What makes a better minibinder for ribonuclease VapC

The target is ribonuclease VapC from Achromobacter.

Target sequence: MNPIRLIPDASVVLAWLLGRVDAHESLLARHLLEVAHGSNNTVPHIWRVEVANGILRAERSQRVSEDQRSSFNQLLERLPIFPDPRHPSSSIPRSYQLARTHGLTVYDASYLELAQRSKAYLATFDRKLADAARASGVAVFGQPHGIAEPAASYG

Starting minibinder: MSLQEQLQAEYIEEAKEYVKSLREAGTISKEDRSFKKFIASSARQHPGSKTLKEVAELFEELLEEN

The predicted pose of the binder on its target:
């Protein structure tokens, strides 16, 4: 049995630290944690920086303690989440084209490019990115499938 | 208790509250039905996860299907 392929964006994993007000998003973030241990999880190179920035902003706003930050970083270290093995310079031309087509930043488009190339589910709470994913045939985690099926899928 | 264990317990409790709210409303949205199907499929894909099985069972008794 082939594990599913997931691309969790920073907002989804940060929900484990910060929570979400929307109940559906909160459930989806926790659901992703349950499947992540047995999934093939890949992230764009910018992902680690985005997560670090999210933690920093939360500490500055006094939303999280150092103990909470430490526990969260330990959780992330135990999960099989790996950076895109492809060098960014190889991916940028396609990411740039996707950004232009869908009105995204190149940063957000890098998630879409990776999801297309990997035939993976994209997990995001960014509605604009999710809409672009569906329009380009990328399956969005927890929602109806797009045109293209992931390499492994939920039946 | 580890953060993972805490999040697992919170998932189960949030799922209970979510399903309870849908039952009290008497109807469920298309989005909620789609999420129910996704959870059931995920539980079948990950049969070793007791947490996913428990959550999937909570969603099985929603009032409406597509």
């Amino acid at each position: 049995m082939n594990p599913i392929r997931l691309i969790p964006d920073a907002s989804v994993v940060l929900a484990w630290l910060l929570g979400r007000v929307d109940a559906h998003e909160s459930l989806l973030a926790r659901h992703l944690l349950e499947v992540a241990h047995g999934s093939n999880n890949t992230v764009p190179h910018i992902w680690r920086v985005e997560v670090a920035n999210g933690i920093l902003r939360a500490e500055r706003s006094q939303r999280v303690s150092e103990d909470q930050r430490s526990s969260f970083n330990q959780l992330l270290e135990r999960l099989p989440i790996f950076p895109d093995p492809r060098h960014p310079s190889s991916s940028i031309p396609r990411s740039y084209q996707l950004a232009r087509t869908h009105g995204l930043t190149v940063y957000d488009a890098s998630y879409l490019e990776l999801a297309q190339r990997s035939k993976a589910y994209l997990a995001t709470f960014d509605r604009k990115l999710a809409d672009a994913a569906r329009a380009s045939g990328v399956a969005v985690f927890g929602q109806p499938h797009g045109i293209a099926e992931p390499a492994a899928s939920y039946g | 208790m580890s953060l993972q264990e805490q999040l697992q317990a919170e998932y189960i409790e949030e799922a209970k509250e979510y399903v309870k709210s849908l039952r009290e409303a008497g109807t469920i949205s298309k989005e909620d039905r789609s999420f129910k199907k996704f959870i059931a499929s995920s539980a079948r894909q990950h049969p070793g996860s007791k947490t996913l099985k428990e959550v999937a069972e909570l969603f099985e008794e929603l009032l409406e299907e597509n």

All structures and changes in binding described here are computed predictions, not measurements.

Design 1. How do L7F and Q8E, in the binder's first helix, compare with the starting baseline? Result: The pair is strongly disfavored by the calculation. Phe7 keeps the leucine's contacts with target Trp16 and Leu33 and adds Arg30. Gln8 donated a hydrogen bond to target Glu34, whereas Glu8 puts a negative charge beside that acid. Repulsion is a plausible cause, though the larger ring may also contribute.

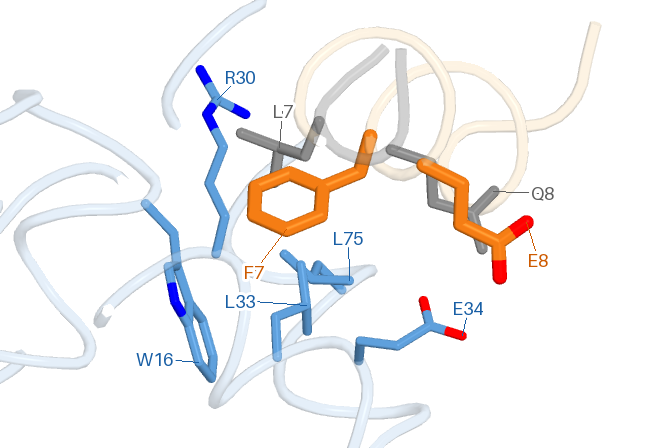
L7F and Q8E near target Trp16, Arg30, Leu33 and Glu34, with old side chains gray, new ones orange and target residues blue. Here and below, any dashes link polar atoms that lie close in one sampled model; the description keeps to bonds found in a majority of the models.

Design 2. What does L3Y do near the start of the first helix? Result: The calculation strongly disfavors it. Tyr3 meets the same target residues as the leucine, Ser71, Phe72 and Leu75, but binder Leu7 loses target Trp16, and binder Phe38 and Ser41 lose target Tyr154. New hydrogen bonds to target His24 do not compensate. The bulkier ring may shift how the helix sits.

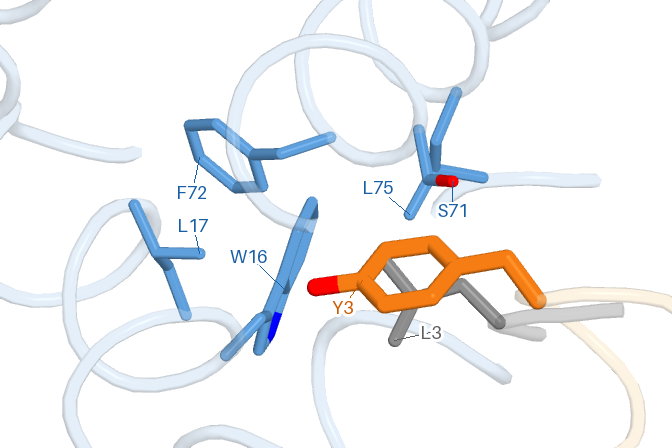
L3Y beside target Ser71, Phe72 and Leu75.

Design 3. How does Q45F fare in the binder's second helix? Result: It is heavily disfavored. Phe45 lies against target Met1 and Tyr154, just as the glutamine does, so trading a polar amide for an aromatic ring finds no new partner. The contacts do not explain the size of the penalty.

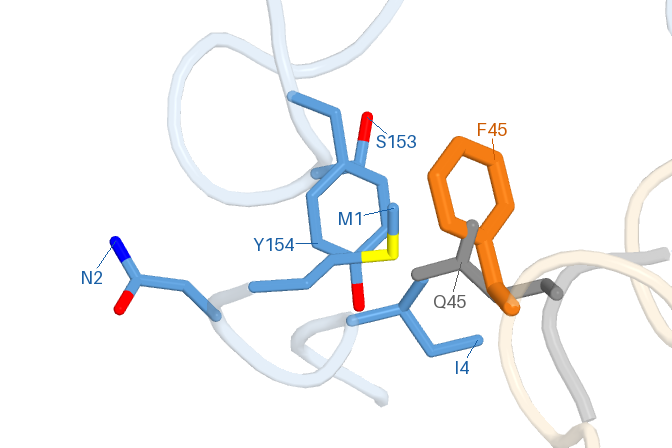
Q45F with target Met1 and Tyr154.

Design 4. What follows from Y18H in the first helix and S41N in the second? Result: Together they are strongly disfavored. His18 retains the tyrosine's contact with target Leu27, although its smaller, more polar ring is a less natural partner for leucine. Ser41 rested against target Tyr154, while Asn41 only grazes target Pro144, and binder Ser42 and Gln45 also lose Tyr154. Either mutation could be responsible.

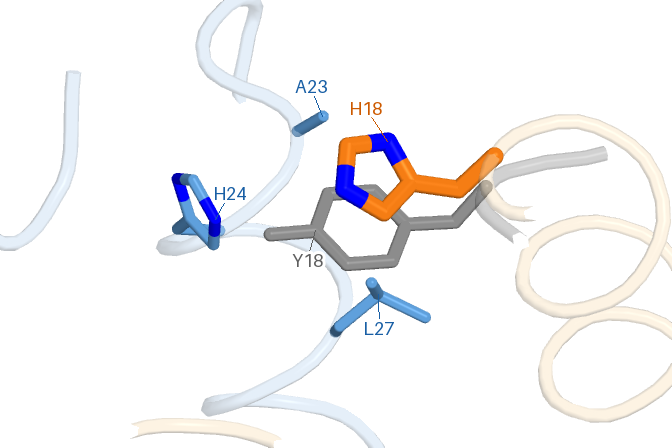
Y18H near target Ala23, His24 and Leu27.

Design 5. What is the effect of S42I in the second helix? Result: The calculation disfavors it by a wide margin. In the baseline, Ser42 hydrogen-bonds to target His31 and sits against target Tyr154. With isoleucine, the binder cannot be placed reliably, so the new contacts are unknown. A branched side chain without a hydroxyl probably fits poorly where a small polar one served.

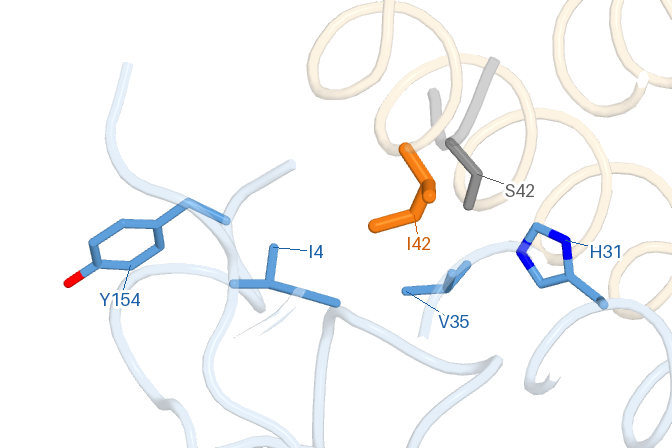
S42I among target Ile4, His31, Val35 and Tyr154.

Design 6. How does the binder respond to R44G in the second helix and L52F in the third? Result: This design is strongly disfavored. Position 44 hardly reaches the target with either residue, and Phe52 keeps the leucine's contacts with target His31 and Glu34. Binder Tyr18 gains target His24, while binder Ser41 loses target Tyr154. Glycine may weaken the helix, or phenylalanine may crowd its site; the pairing leaves this open.

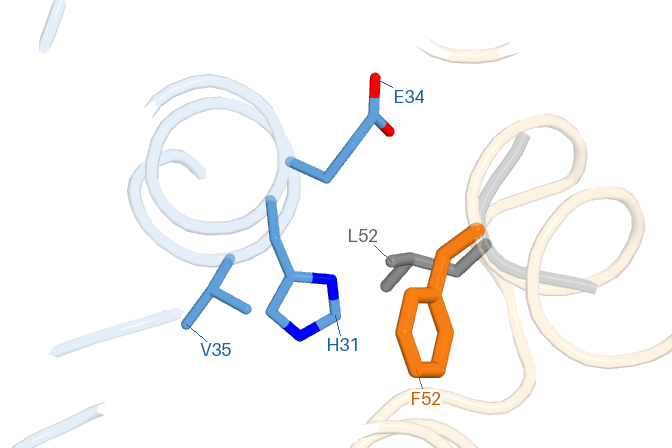
L52F beside target His31, Glu34 and Val35.

Design 7. What comes of S21A in the first helix and E31K in the second? Result: The calculation favors the pair, and both mutations enter the baseline. Position 21 has no lasting contact with the target, though alanine generally suits a helix better than serine. Lys31 settles against target His24, which the glutamate only brushed, and binder Tyr18 and Asp32 gain hydrogen bonds to that histidine. A better grip there may outweigh lost contacts with target Tyr154, but neither mutation is tested alone.

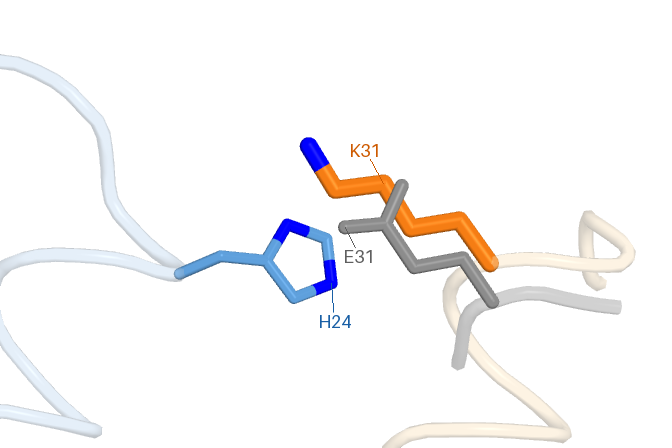
E31K next to target His24.

Design 8. How does S34A, in the second helix, compare with the new baseline? Result: It is strongly disfavored. Ala34 makes fuller contact with target Pro144 than the serine does, but binder Lys37 loses that proline, binder Phe38 loses target Gln143, and binder Gln4 slips from target His37. The local gain seems to come at the expense of the wider fit.

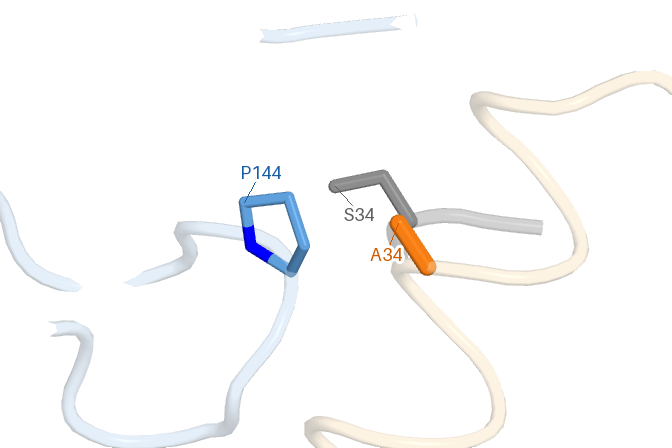
S34A next to target Pro144.

Design 9. What happens with E14Y in the middle of the first helix? Result: The calculation weighs heavily against it. Glu14 forms a salt bridge with target Arg30 and a hydrogen bond with target Ser26. Tyr14 lies against both, and target Leu27 too, but keeps neither bond. Binder Tyr18 and Asp32 also lose their hydrogen bonds to target His24. An uncharged ring appears a poor substitute for a carboxylate facing arginine.

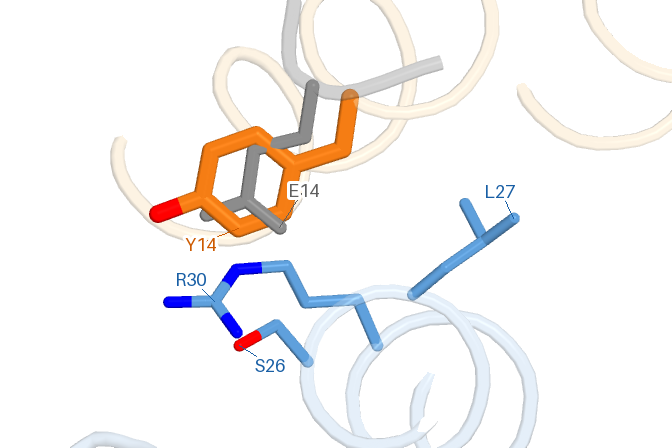
E14Y with target Ser26, Leu27 and Arg30.

Design 10. How do Q4L and K31R fare together? Result: They are disfavored by a large margin. In the first helix, Leu4 gives up the glutamine's hydrogen bond to target His37 and spreads across target Leu33, His37 and Leu75. In the second, Arg31 adds a salt bridge to target Asp22 and a hydrogen bond to target His24. Binder contacts with target Gln143 and Pro144 disappear. The new interactions look attractive, and the contacts do not reveal which mutation costs more.

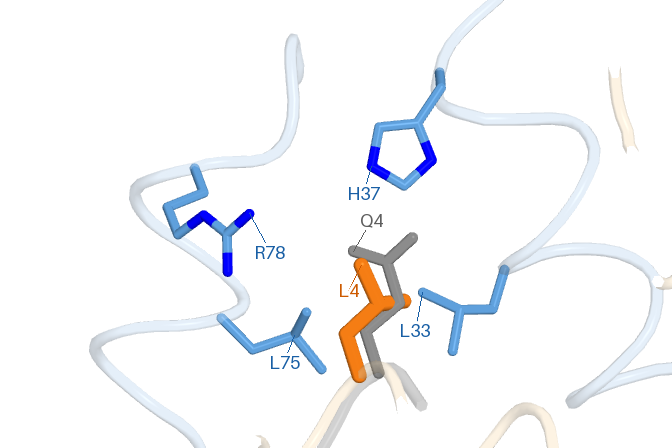
Q4L among target Leu33, His37, Leu75 and Arg78.

Design 11. What do Y11A in the first helix and D32Q in the second do? Result: The combination is strongly disfavored by the calculation. Tyr11 spans target Leu27, Arg30 and His31 and hydrogen-bonds to the histidine, whereas Ala11 reaches only Arg30. Gln32 drops the aspartate's hydrogen bond to target His24, and binder Tyr18 loses its own. Removing the large ring probably leaves a gap, although the losses at His24 may share the blame.

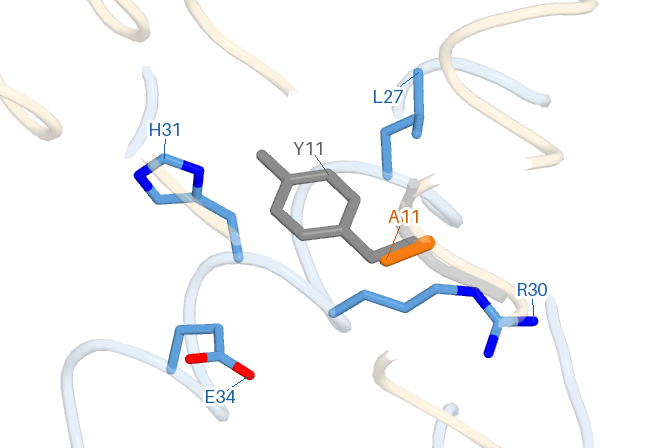
Y11A facing target Leu27, Arg30, His31 and Glu34.

Design 12. What is the outcome of E10S and Y18F, both in the first helix? Result: They are favored and carried into the baseline. Ser10 replaces the glutamate's salt bridge to target Arg30 with a hydrogen bond. Phe18 keeps the tyrosine's contacts with target Ala23, His24 and Leu27 but lacks the hydroxyl that bonded to His24. These losses do not explain the gain. A nonpolar ring may suit this patch, in keeping with design 4, but neither design isolates position 18.

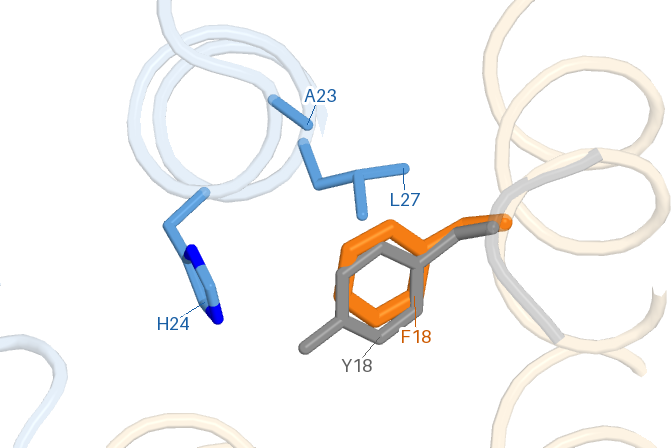
Y18F near target Ala23, His24 and Leu27.

Design 13. How does T51N fare in the third helix? Result: It is disfavored by the calculation, though not heavily. Asn51 keeps the threonine's contact with target Glu34 and adds a hydrogen bond to it. Meanwhile, binder Gln8 loses its hold on Glu34, hydrogen bond included, and binder Ser42 fits less closely against target His31. The new amide seems to compete with an existing donor.

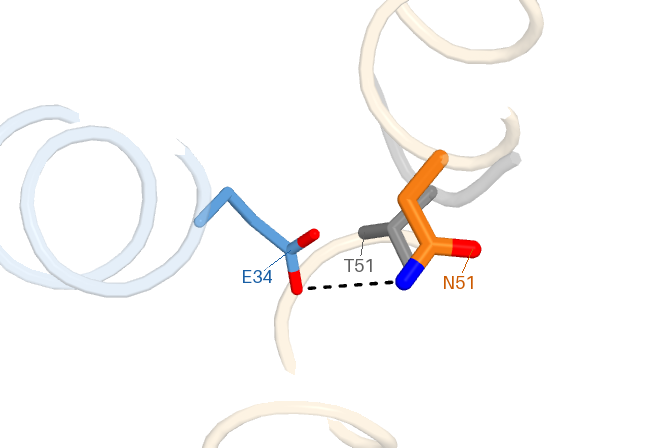
T51N beside target Glu34.

Design 14. What happens when L3W in the first helix accompanies F38M in the second? Result: The calculation strongly disfavors the design. Trp3 still meets target Ser71, Phe72 and Leu75, but binder Leu7 loses target Trp16, as in design 2, again suggesting that a ring is too bulky here. The flexible Met38 keeps the phenylalanine's contacts with target Leu28, His31, Phe141 and Gly142 but misses Gln143. Its share of the penalty is unknown.

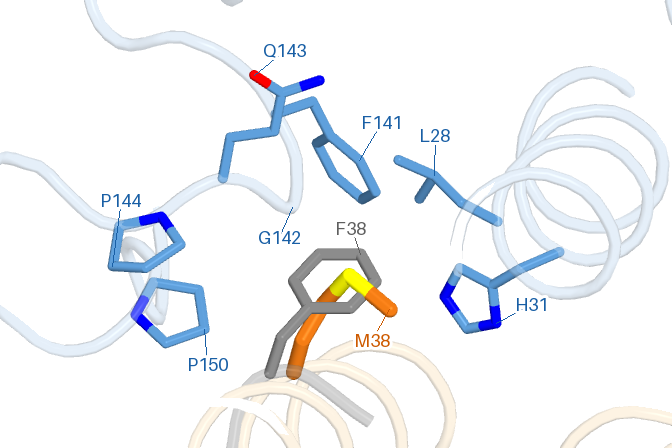
F38M among target Leu28, His31, Phe141, Gly142 and Gln143.

Design 15. What do K30P in the second helix and L52A in the third produce? Result: The pair is heavily disfavored. The predicted complex becomes too uncertain for contacts to be read. In the baseline, Lys30 stays largely clear of the target, while Leu52 rests against target His31 and Glu34. Alanine removes most of that side chain, and proline constrains the backbone, so either could unsettle the binder.

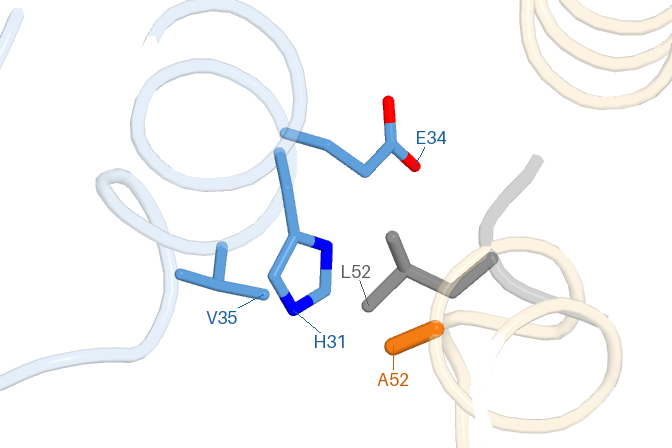
L52A with target His31, Glu34 and Val35.

Design 16. How do S34Q in the second helix and F59Y in the third compare with the baseline? Result: They come out strongly disfavored. Gln34 presses closer to target Pro144 than the serine and hydrogen-bonds to target Glu149, while either ring at position 59 only skims target Leu27. Binder Gln8 and Glu14 fit less closely against target Glu34 and Arg30, respectively. As in design 8, more contact with Pro144 accompanies losses elsewhere, though F59Y may also matter.

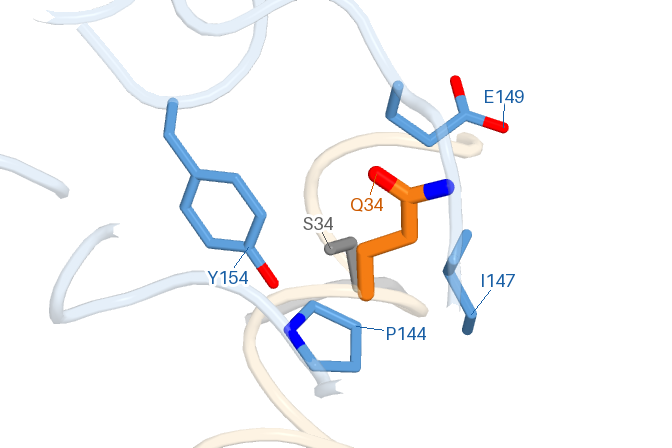
S34Q near target Pro144 and Glu149.

Design 17. What follows from Q8F in the first helix and L52G in the third? Result: The calculation disfavors them strongly. No dependable binding arrangement emerges. Both original residues touch target Glu34, Gln8 through a hydrogen bond that phenylalanine cannot make. Glycine removes the leucine side chain that also met target His31, and it tends to loosen helices. Together they probably strip away support around Glu34.

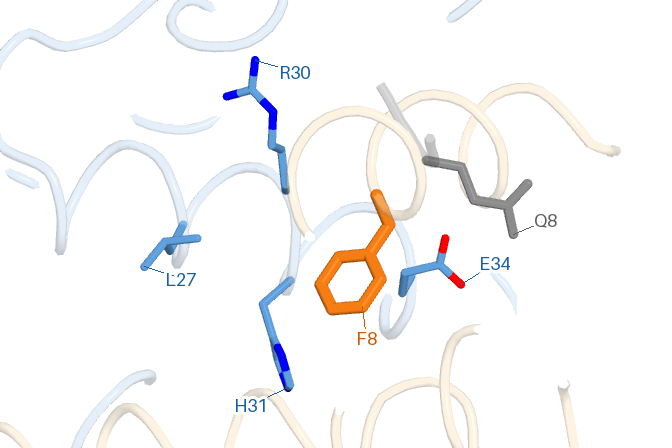
Q8F laid onto the baseline's pose, near target Leu27, Arg30, His31 and Glu34.

Design 18. What does K36M do in the second helix? Result: It is favored by the calculation and joins the baseline. Neither lysine nor methionine stays in contact with the target here. Binder Phe38 trades target Leu28 and His31 for Tyr121, binder Tyr11 gains target Glu34, binder His46 gains target Gly38, and binder Lys37 leaves target Pro144. The effect appears indirect, perhaps through how the binder's helices fit together.

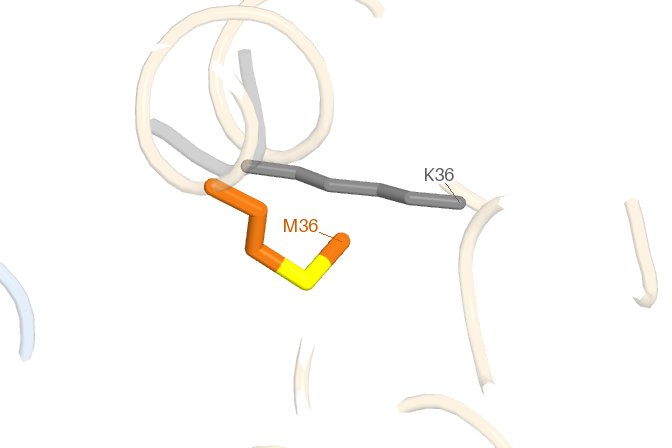
K36M, with no target residue close enough to be drawn.

The best design overall is design 18, carrying E10S, Y18F, S21A, E31K and K36M. The calculation strongly favors it over the start, and its interface is predicted with confidence.

Final sequence: MSLQEQLQASYIEEAKEFVKALREAGTISKKDRSFMKFIASSARQHPGSKTLKEVAELFEELLEEN

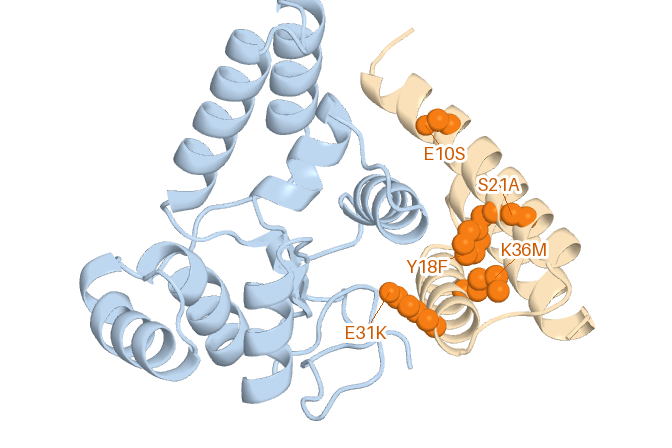
The final complex, with the target pale blue, the binder pale orange and side chains that differ from the start as orange spheres.

Against this target, the predictions favor a first helix with nonpolar and polar side chains matched to their partners. Binder Leu3 and Leu7 cover target Phe72, Leu75, Trp16 and Leu33. Binder Tyr11 spans target Leu27 to Glu34, and binder Phe18 covers target Ala23, His24 and Leu27. Target Arg30 is best served by an acid at binder position 14, with serine sufficient at position 10. Target Glu34 suits a hydrogen-bond donor such as binder Gln8, flanked by Thr51 and Leu52.

In the second helix, the favored design sets Lys31, Asp32 and Phe35 around target His24, and Phe38 against target Tyr121, Phe141 and Pro144. The predictions prefer a small hydroxyl at binder position 42, bonding to target His31 and Tyr154, along with serine at 34, glutamine at 45 and, away from the interface, methionine at 36.

The predictions argue against aromatic rings at binder positions 3, 14 and 45, isoleucine at 42, alanine at 34 and asparagine at 51. With less certainty, since these mutations come in pairs, they also discourage an acid facing target Glu34 and shrinking binder Tyr11 or Leu52. They tend to favor keeping this existing fit over adding a contact that displaces others.